The target is the GlcG protein from Nitratireductor; the chain shown may be one domain of it.

Target sequence: MNSVTNIDLETTIRLLGLCAERAGEIGVAMSFSVVDTAGHPVAIHRMDGAGWATLGFAQGKATAAAAMRMPSADLGTRWKDFPALTTAATVLNNGHFVPLPGGFPLKVDGVVVGAIGASGGTGAQDADACLTGIAKLGGLDPQQ

Starting binder, a 64-residue minibinder: VVREVDDSEDPEARLKRKRNRALRALFDKFMKKGTEPSDEQVREFLRRVAEMDDDDDDDDEDLF

Modelled complex:
Amino acid sequence: MNSVTNIDLETTIRLLGLCAERAGEIGVAMSFSVVDTAGHPVAIHRMDGAGWATLGFAQGKATAAAAMRMPSADLGTRWKDFPALTTAATVLNNGHFVPLPGGFPLKVDGVVVGAIGASGGTGAQDADACLTGIAKLGGLDPQQ
Amino acid sequence: VVREVDDSEDPEARLKRKRNRALRALFDKFMKKGTEPSDEQVREFLRRVAEMDDDDDDDDEDLF
Repeated sequence: MNSVTNIDLETTIRLLGLCAERAGEIGVAMSFSVVDTAGHPVAIHRMDGAGWATLGFAQGKATAAAAMRMPSADLGTRWKDFPALTTAATVLNNGHFVPLPGGFPLKVDGVVVGAIGASGGTGAQDADACLTGIAKLGGLDPQQ
Repeated sequence: VVREVDDSEDPEARLKRKRNRALRALFDKFMKKGTEPSDEQVREFLRRVAEMDDDDDDDDEDLF
């Protein structure tokens, strides 16, 4: 029997709400996407006023973090001089691979169970909203 | 917080995880080298990934 542990929907909805609350405190309308360990969407949360393109960017950041099991900003830093690797990753993920700040793997007891991504602010604002939501939620491993 | 999923009941997800494991292995290899894969190496990688299926446990060991 092969089993995989994924974030559940109830936790996803709570996380998205907490991240959106933080984006509101910052004064920025964002989109958020949570994906499972295969990079398949669990839920998407587009705040009123967030531009339509923010949905795709949030999903791409989440998918990249899930695929590579590291923050999407770290991917951007490590892969900046490796466009062939970035191209391969983008092809494999059907265009959903955005190695920019704002995507984070979600972990429980050291195991990746999904990922979240955000878009709509600066890279730092996108990351702030995700990290604040993760920290407030409880039950997920802390981000380093 | 989490739910357990029988991977055999979602072959698309199983294949996607398998392909992403291969991607991580490619990434690790060329990050250690400090150089890009050649065009031939990228084409070979993408061809092998396209030929993967979801039913072979022994092939997963060869990808690591």

Every structure and every binding outcome below was computed from modelled complexes of target and binder; none was measured.

## Variant 1: R17L and R24F

Both mutations were on the binder's first helix. R17 packed against the target's V4, T37 and A38. R24 lay over the target's M68 and R69, close to the like charge of R69, and its side chain hydrogen-bonded to the backbone of A67.

It seems that the R17L, R24F variant was predicted to bind the target less strongly than the starting design, which remained the current lead. The model gave no trustworthy placement for either new side chain, so their contacts could not be read. One likely factor is that neither leucine nor phenylalanine has a polar side chain that could replace R24's hydrogen bond. The mutations were made together, so the loss cannot be assigned to one of them.

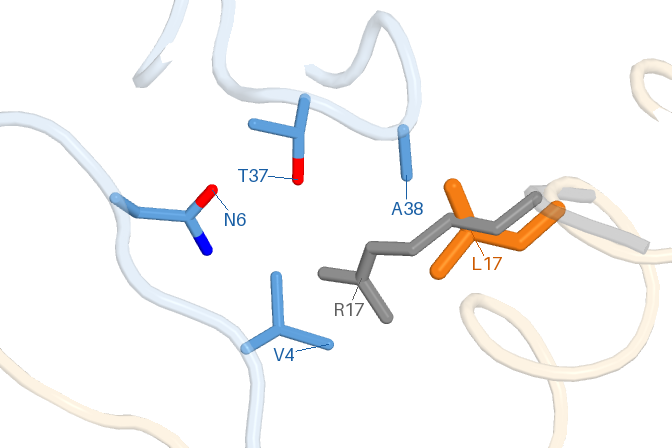
Close-up of R17L, with the old side chain in gray, the new one in orange and the target's V4, N6, T37 and A38 in blue. Only one of the repeated predictions is pictured each time, with dashes for its possible hydrogen bonds; the discussion ignores those that don't recur across predictions.

## Variant 2: K16Q

K16, also on the first helix, packed on the target's A38 and N93. Its side chain hydrogen-bonded to the backbone of A38 and to N93.

Predicted affinity annotation (K16Q): improvement over the current lead. K16Q was carried forward. Q16 still packed on A38 and still hydrogen-bonded to N93, but its other hydrogen bond now went to the backbone of L92. Nearby, the binder's N20 also gained a hydrogen bond to N93. A plausible reading is that an uncharged, polar side chain suited this patch, where the residues contacted carry no charge for a lysine to pair with.

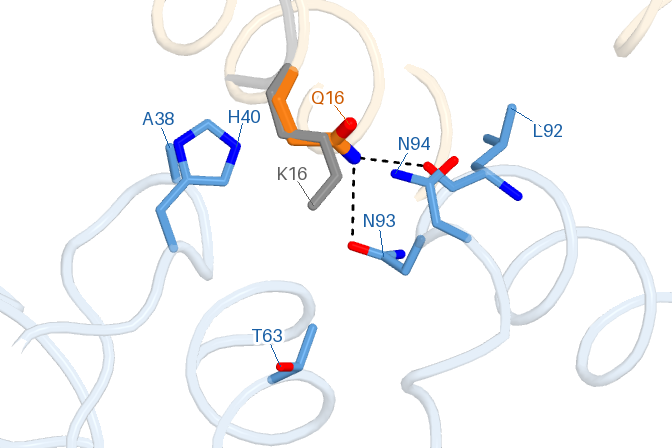
Close-up of K16Q, with the target's A38, H40, T63, L92, N93 and N94.

## Variant 3: V5I

V5 sat on the binder's first strand, where its backbone hydrogen-bonded to the backbone of the target's V4.

If you made V5I in this binder, predicted binding to the target stayed put, and the current lead was kept without it. The backbone hydrogen bond survived, and I5 also packed on V4. Isoleucine is only slightly larger than valine and equally nonpolar, which probably explains why so little changed.

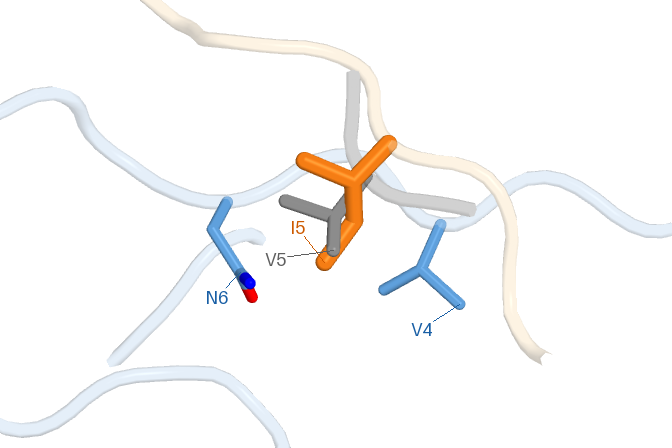
Close-up of V5I, with the target's V4 and N6.

## Variant 4: R21E

R21 was on the first helix but made no steady contact with the target. The mutation reversed its charge from positive to negative.

Summary line: R21E and predicted binding to the target. Direction: none. The current lead did not change. E21 made no steady contact either, and the only shift was a lost contact between the binder's D6 and the target's M1. A side chain this far out of the interface probably has little say in binding, even when its charge flips.

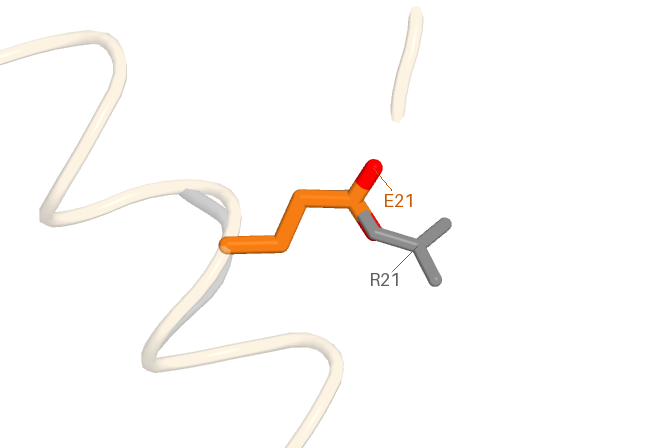
Close-up of R21E, with no target residue close enough to be drawn.

## Variant 5: L23I and P37L

L23 sat in the middle of the first helix and packed on the target's M68, A88, A89 and L92. P37, in the loop between the binder's helices, packed on L85.

Carrying L23I and P37L, the binder was predicted to attach to the target less firmly, so neither mutation was kept. I23 held on to A89 and L92 and reached W79, but lost M68 and A88. L37 made no steady contact. The neighboring E36 also lost its side-chain hydrogen bond to the backbone of A84. Isoleucine matches leucine in size but not in shape, which may be why the packing shifted. The effects of the two mutations cannot be separated here.

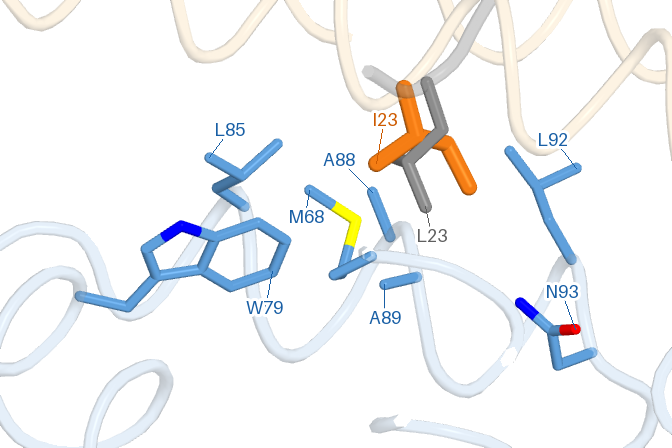
Close-up of L23I, with the target's M68, W79, L85, A88, A89, L92 and N93.

## Variant 6: F27A and M31E

These positions lay further along the first helix. F27 packed on the target's M68, R78 and W79, while M31 packed on F82.

Bottom line on F27A with M31E: improved binding, as predicted. Both mutations were carried forward. A27 kept only W79. E31 packed on R78 and F82, formed a salt bridge with R78 and hydrogen-bonded to W79. The binder's D28 also formed a salt bridge with R78. The likely gain was a negative charge placed beside the target's positive R78, although the pair was tested together and F27A's own share is unknown.

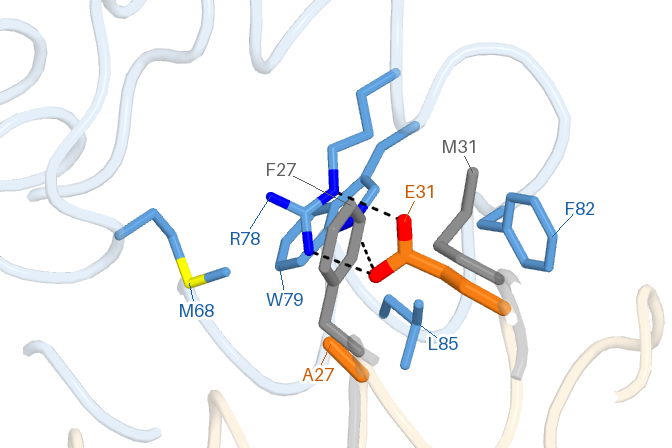
Close-up of F27A and M31E, with the target's M68, R78, W79, F82 and L85.

## Variant 7: V2N

V2, on the first strand, packed on the target's T5, N6 and V113.

It seems that the V2N variant was predicted to bind the target less strongly than the current lead, which stayed as it was. N2 lost all three of those contacts and made only marginal ones with D8 and T11. Its neighbor V1 lost its backbone hydrogen bonds to D8 and T11. Asparagine is polar where valine was nonpolar, so it was probably a poor substitute in packing that included the target's V113.

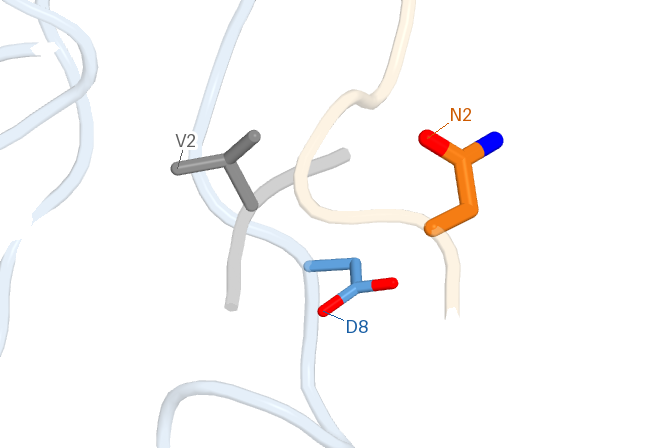
Close-up of V2N, with the old binder laid onto the new pose and the target's D8 drawn.

## Variant 8: E12D

E12, near the start of the first helix, made only slight contact with the target's H40.

Predicted affinity annotation (E12D): no departure from the current lead, which was kept unchanged. D12 touched H40 just as lightly. Aspartate keeps the negative charge on a side chain one carbon shorter, and at a contact this marginal the difference probably counted for little.

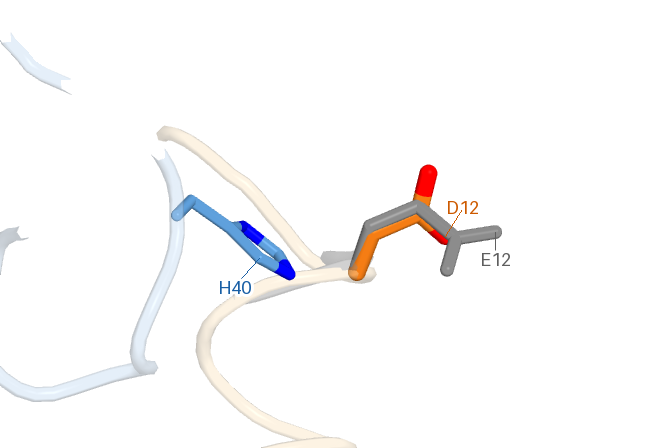
Close-up of E12D, with the target's H40.

## Variant 9: E36D

E36, in the loop between the helices, packed on the target's F82, P83 and A84. Its side chain hydrogen-bonded to the backbone of A84.

If you made E36D in this binder, predicted binding to the target went up, and the mutation was carried forward. D36 kept the same packing and the bond to A84, and added a side-chain hydrogen bond to the backbone of L85. Elsewhere, the binder's E4 packed on S3, and V42 packed on A84 and A88. The shorter acid, with its charge unchanged, probably fitted this stretch of target backbone better.

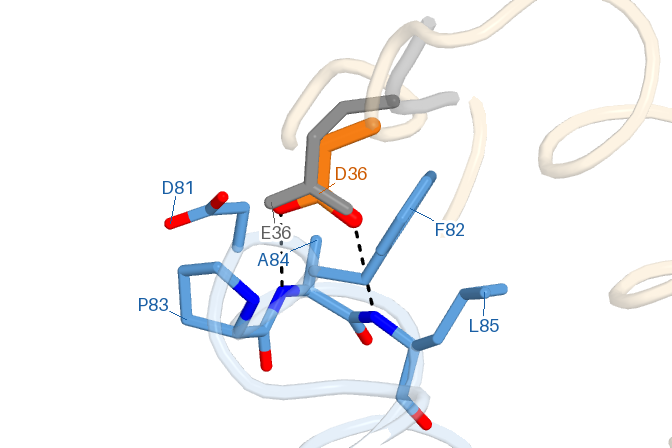
Close-up of E36D, with the target's D81, F82, P83, A84 and L85.

## Variant 10: L23M and E31A

L23 packed on the target's M68, A88, A89 and L92. E31, gained earlier, held its salt bridge with R78 and its hydrogen bond to W79.

Summary line: L23M with E31A and predicted binding to the target. Direction: downward. The current lead stood. M23 lost M68 but kept the other contacts and added W79 and L85. A31 made no steady contact. Alanine has no charge to pair with R78, so the lost salt bridge is a likely contributor, though L23M may have played a part.

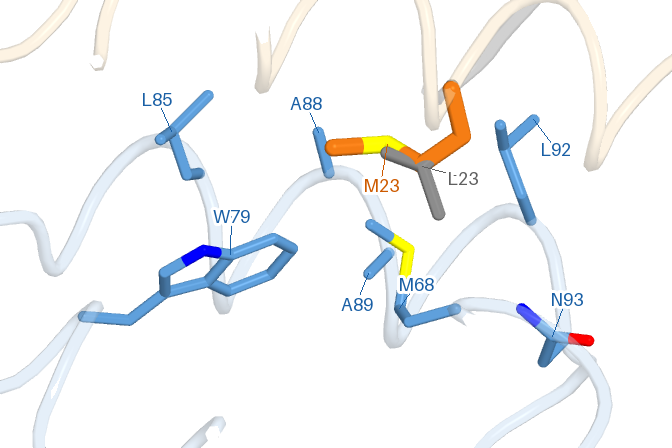
Close-up of L23M, with the target's M68, W79, L85, A88, A89, L92 and N93.

## Variant 11: L23V and D36M

This pair changed L23 again, along with the loop residue D36, which packed on the target's F82, P83 and A84 and hydrogen-bonded through its side chain to the backbone of A84 and L85.

Carrying L23V and D36M, the binder was predicted to attach to the target far less firmly, and both mutations were dropped. V23 packed only on A89. M36 still packed on F82 and P83, but made neither hydrogen bond. Losing a charged, polar side chain at 36 and shrinking a nonpolar one at 23 could both have hurt, and this variant does not say which mattered more.

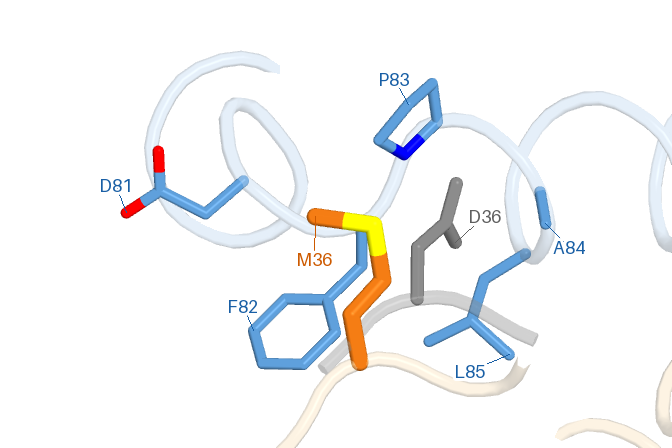
Close-up of D36M, with the target's D81, F82, P83, A84 and L85.

## Variant 12: R24Y and D36M

D36M came back with a different partner. R24 still packed on the target's M68 and R69, with its side chain hydrogen-bonded to the backbone of A67.

Bottom line on R24Y with D36M: much poorer binding, as predicted. The current lead was unchanged. Y24 kept M68 and R69 but lost the hydrogen bond to A67. M36 packed on F82 and L85, again without D36's hydrogen bonds. The drop probably reflects polar contacts lost at both positions, in proportions that cannot be told apart.

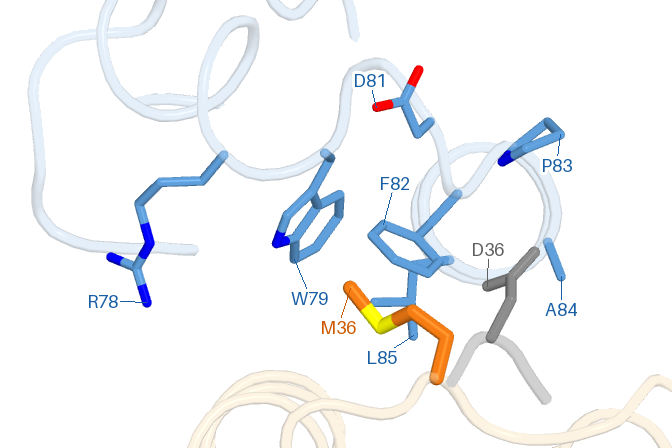
Close-up of D36M, with the target's R78, W79, D81, F82, P83, A84 and L85.

## Variant 13: D6P and A13G

D6, on the first strand, grazed the target's N2 and S3. A13, on the first helix, grazed A38 and H40.

It seems that the D6P, A13G variant was predicted to bind the target more strongly than the current lead, and both mutations were carried forward. P6 and G13 touched the same residues just as lightly. The binder's V5 now packed on N6, while its D10 came close to the target's own D36, a pairing of like charges. These contacts do not explain the gain, and neither mutation can be credited alone.

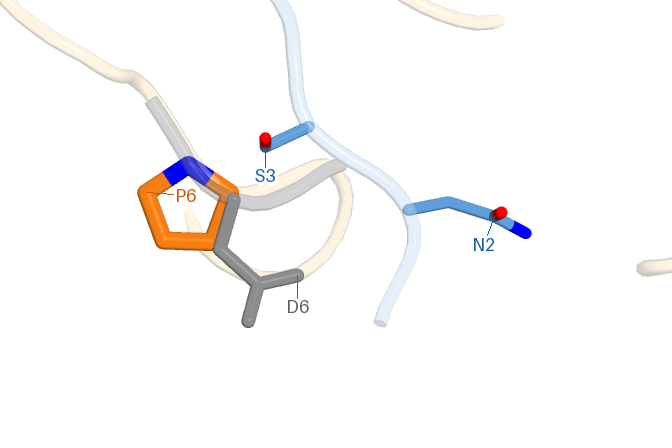
Close-up of D6P, with the target's N2 and S3.

## Variant 14: V5I and R19K

V5I was tried again, now that V5 packed on the target's N6 as well as hydrogen-bonding to V4 through its backbone. R19, on the first helix, barely met L92.

Predicted affinity annotation (V5I, R19K): no departure from the current lead, which was retained. I5 kept both of V5's contacts, and K19 packed on L92. In exchange, the binder's L23 lost A88 and L46 lost L92. Both mutations preserved the character of the side chain, nonpolar at 5 and positive at 19, which fits the flat result.

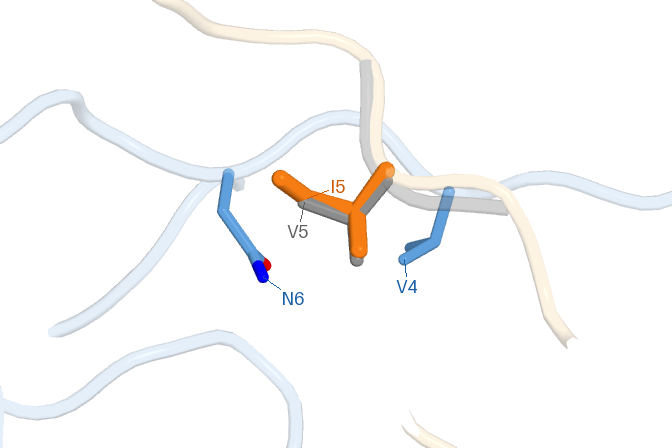
Close-up of V5I, with the target's V4 and N6.

## Variant 15: D7E

D7, in the loop after the first strand, packed on the target's N2 and shared a backbone-to-backbone hydrogen bond with it.

If you made D7E in this binder, predicted binding to the target stayed put, and D7 was kept. E7 held both contacts and also packed on S3, while the binder's V5 lost N6. The charge was the same and the side chain only one carbon longer, so a small effect is unsurprising.

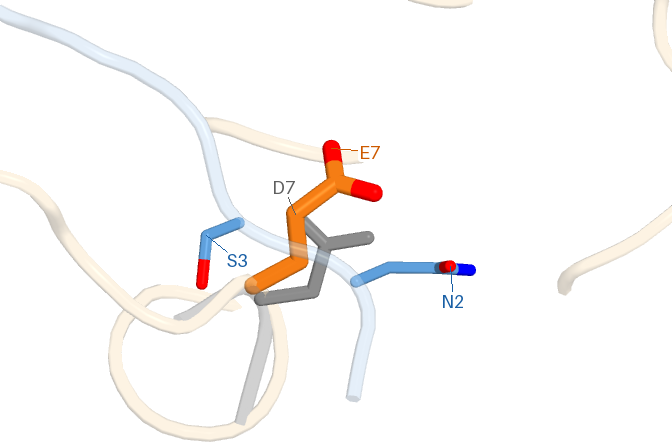
Close-up of D7E, with the target's N2 and S3.

## Variant 16: T35K

T35, in the loop between the helices, only brushed the target's F82.

Summary line: T35K and predicted binding to the target. Direction: none. The current lead was kept without it. K35 met F82 just as lightly, so the added positive charge probably found no useful partner.

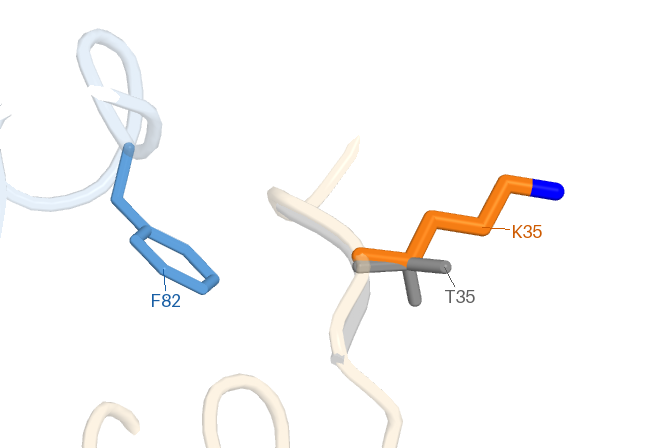
Close-up of T35K, with the target's F82.

## The final design

The best design was therefore the lead set by D6P and A13G, which also carried K16Q, F27A, M31E and E36D. It was predicted to bind far better than the starting binder.

Final binder: VVREVPDSEDPEGRLQRKRNRALRALADKFEKKGTDPSDEQVREFLRRVAEMDDDDDDDDEDLF

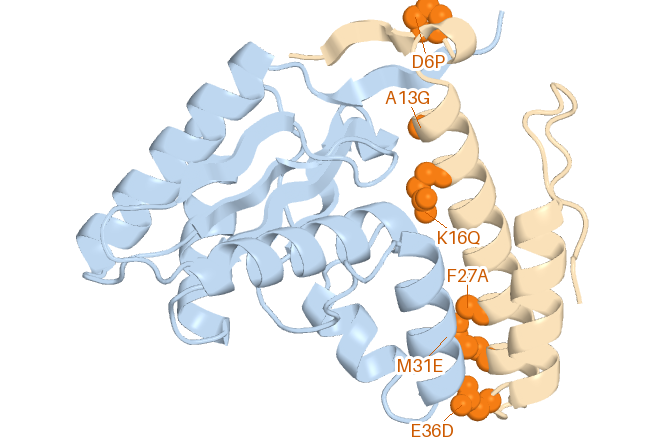
The whole final complex, with the target in pale blue, the binder in pale orange and the side chains that differ from the start as orange spheres.

## What this target wants from a binder

The predictions favor a binder that meets the target's surface with matched chemistry. On the first strand, position 2 should stay nonpolar, since asparagine there was predicted to weaken binding. Position 5 accepted valine or isoleucine equally.

On the first helix, glutamine at 16 suited the patch around A38, L92 and N93 better than lysine did. Leucine is the safest choice at 23, facing M68, A88, A89 and L92: isoleucine, methionine and valine all appeared in weaker variants, though always beside another mutation. Arginine at 24 deserves the same caution, because both aromatic replacements came in losing pairs. At 31, an acid can pair with the target's R78. The variant that introduced it improved and the one that removed it declined, but each carried a second change.

In the loop, position 36 wants a short acid that can hydrogen-bond to the backbone of A84 and L85. Aspartate beat glutamate on its own, while methionine featured in both of the steepest predicted declines.

What to avoid, then, is trading these polar anchors for nonpolar side chains, or putting a polar one at position 2. Positions that barely touch the target, such as 12, 21 and 35, offered little when changed alone. The gain from D6P with A13G is a reminder that contacts do not account for everything.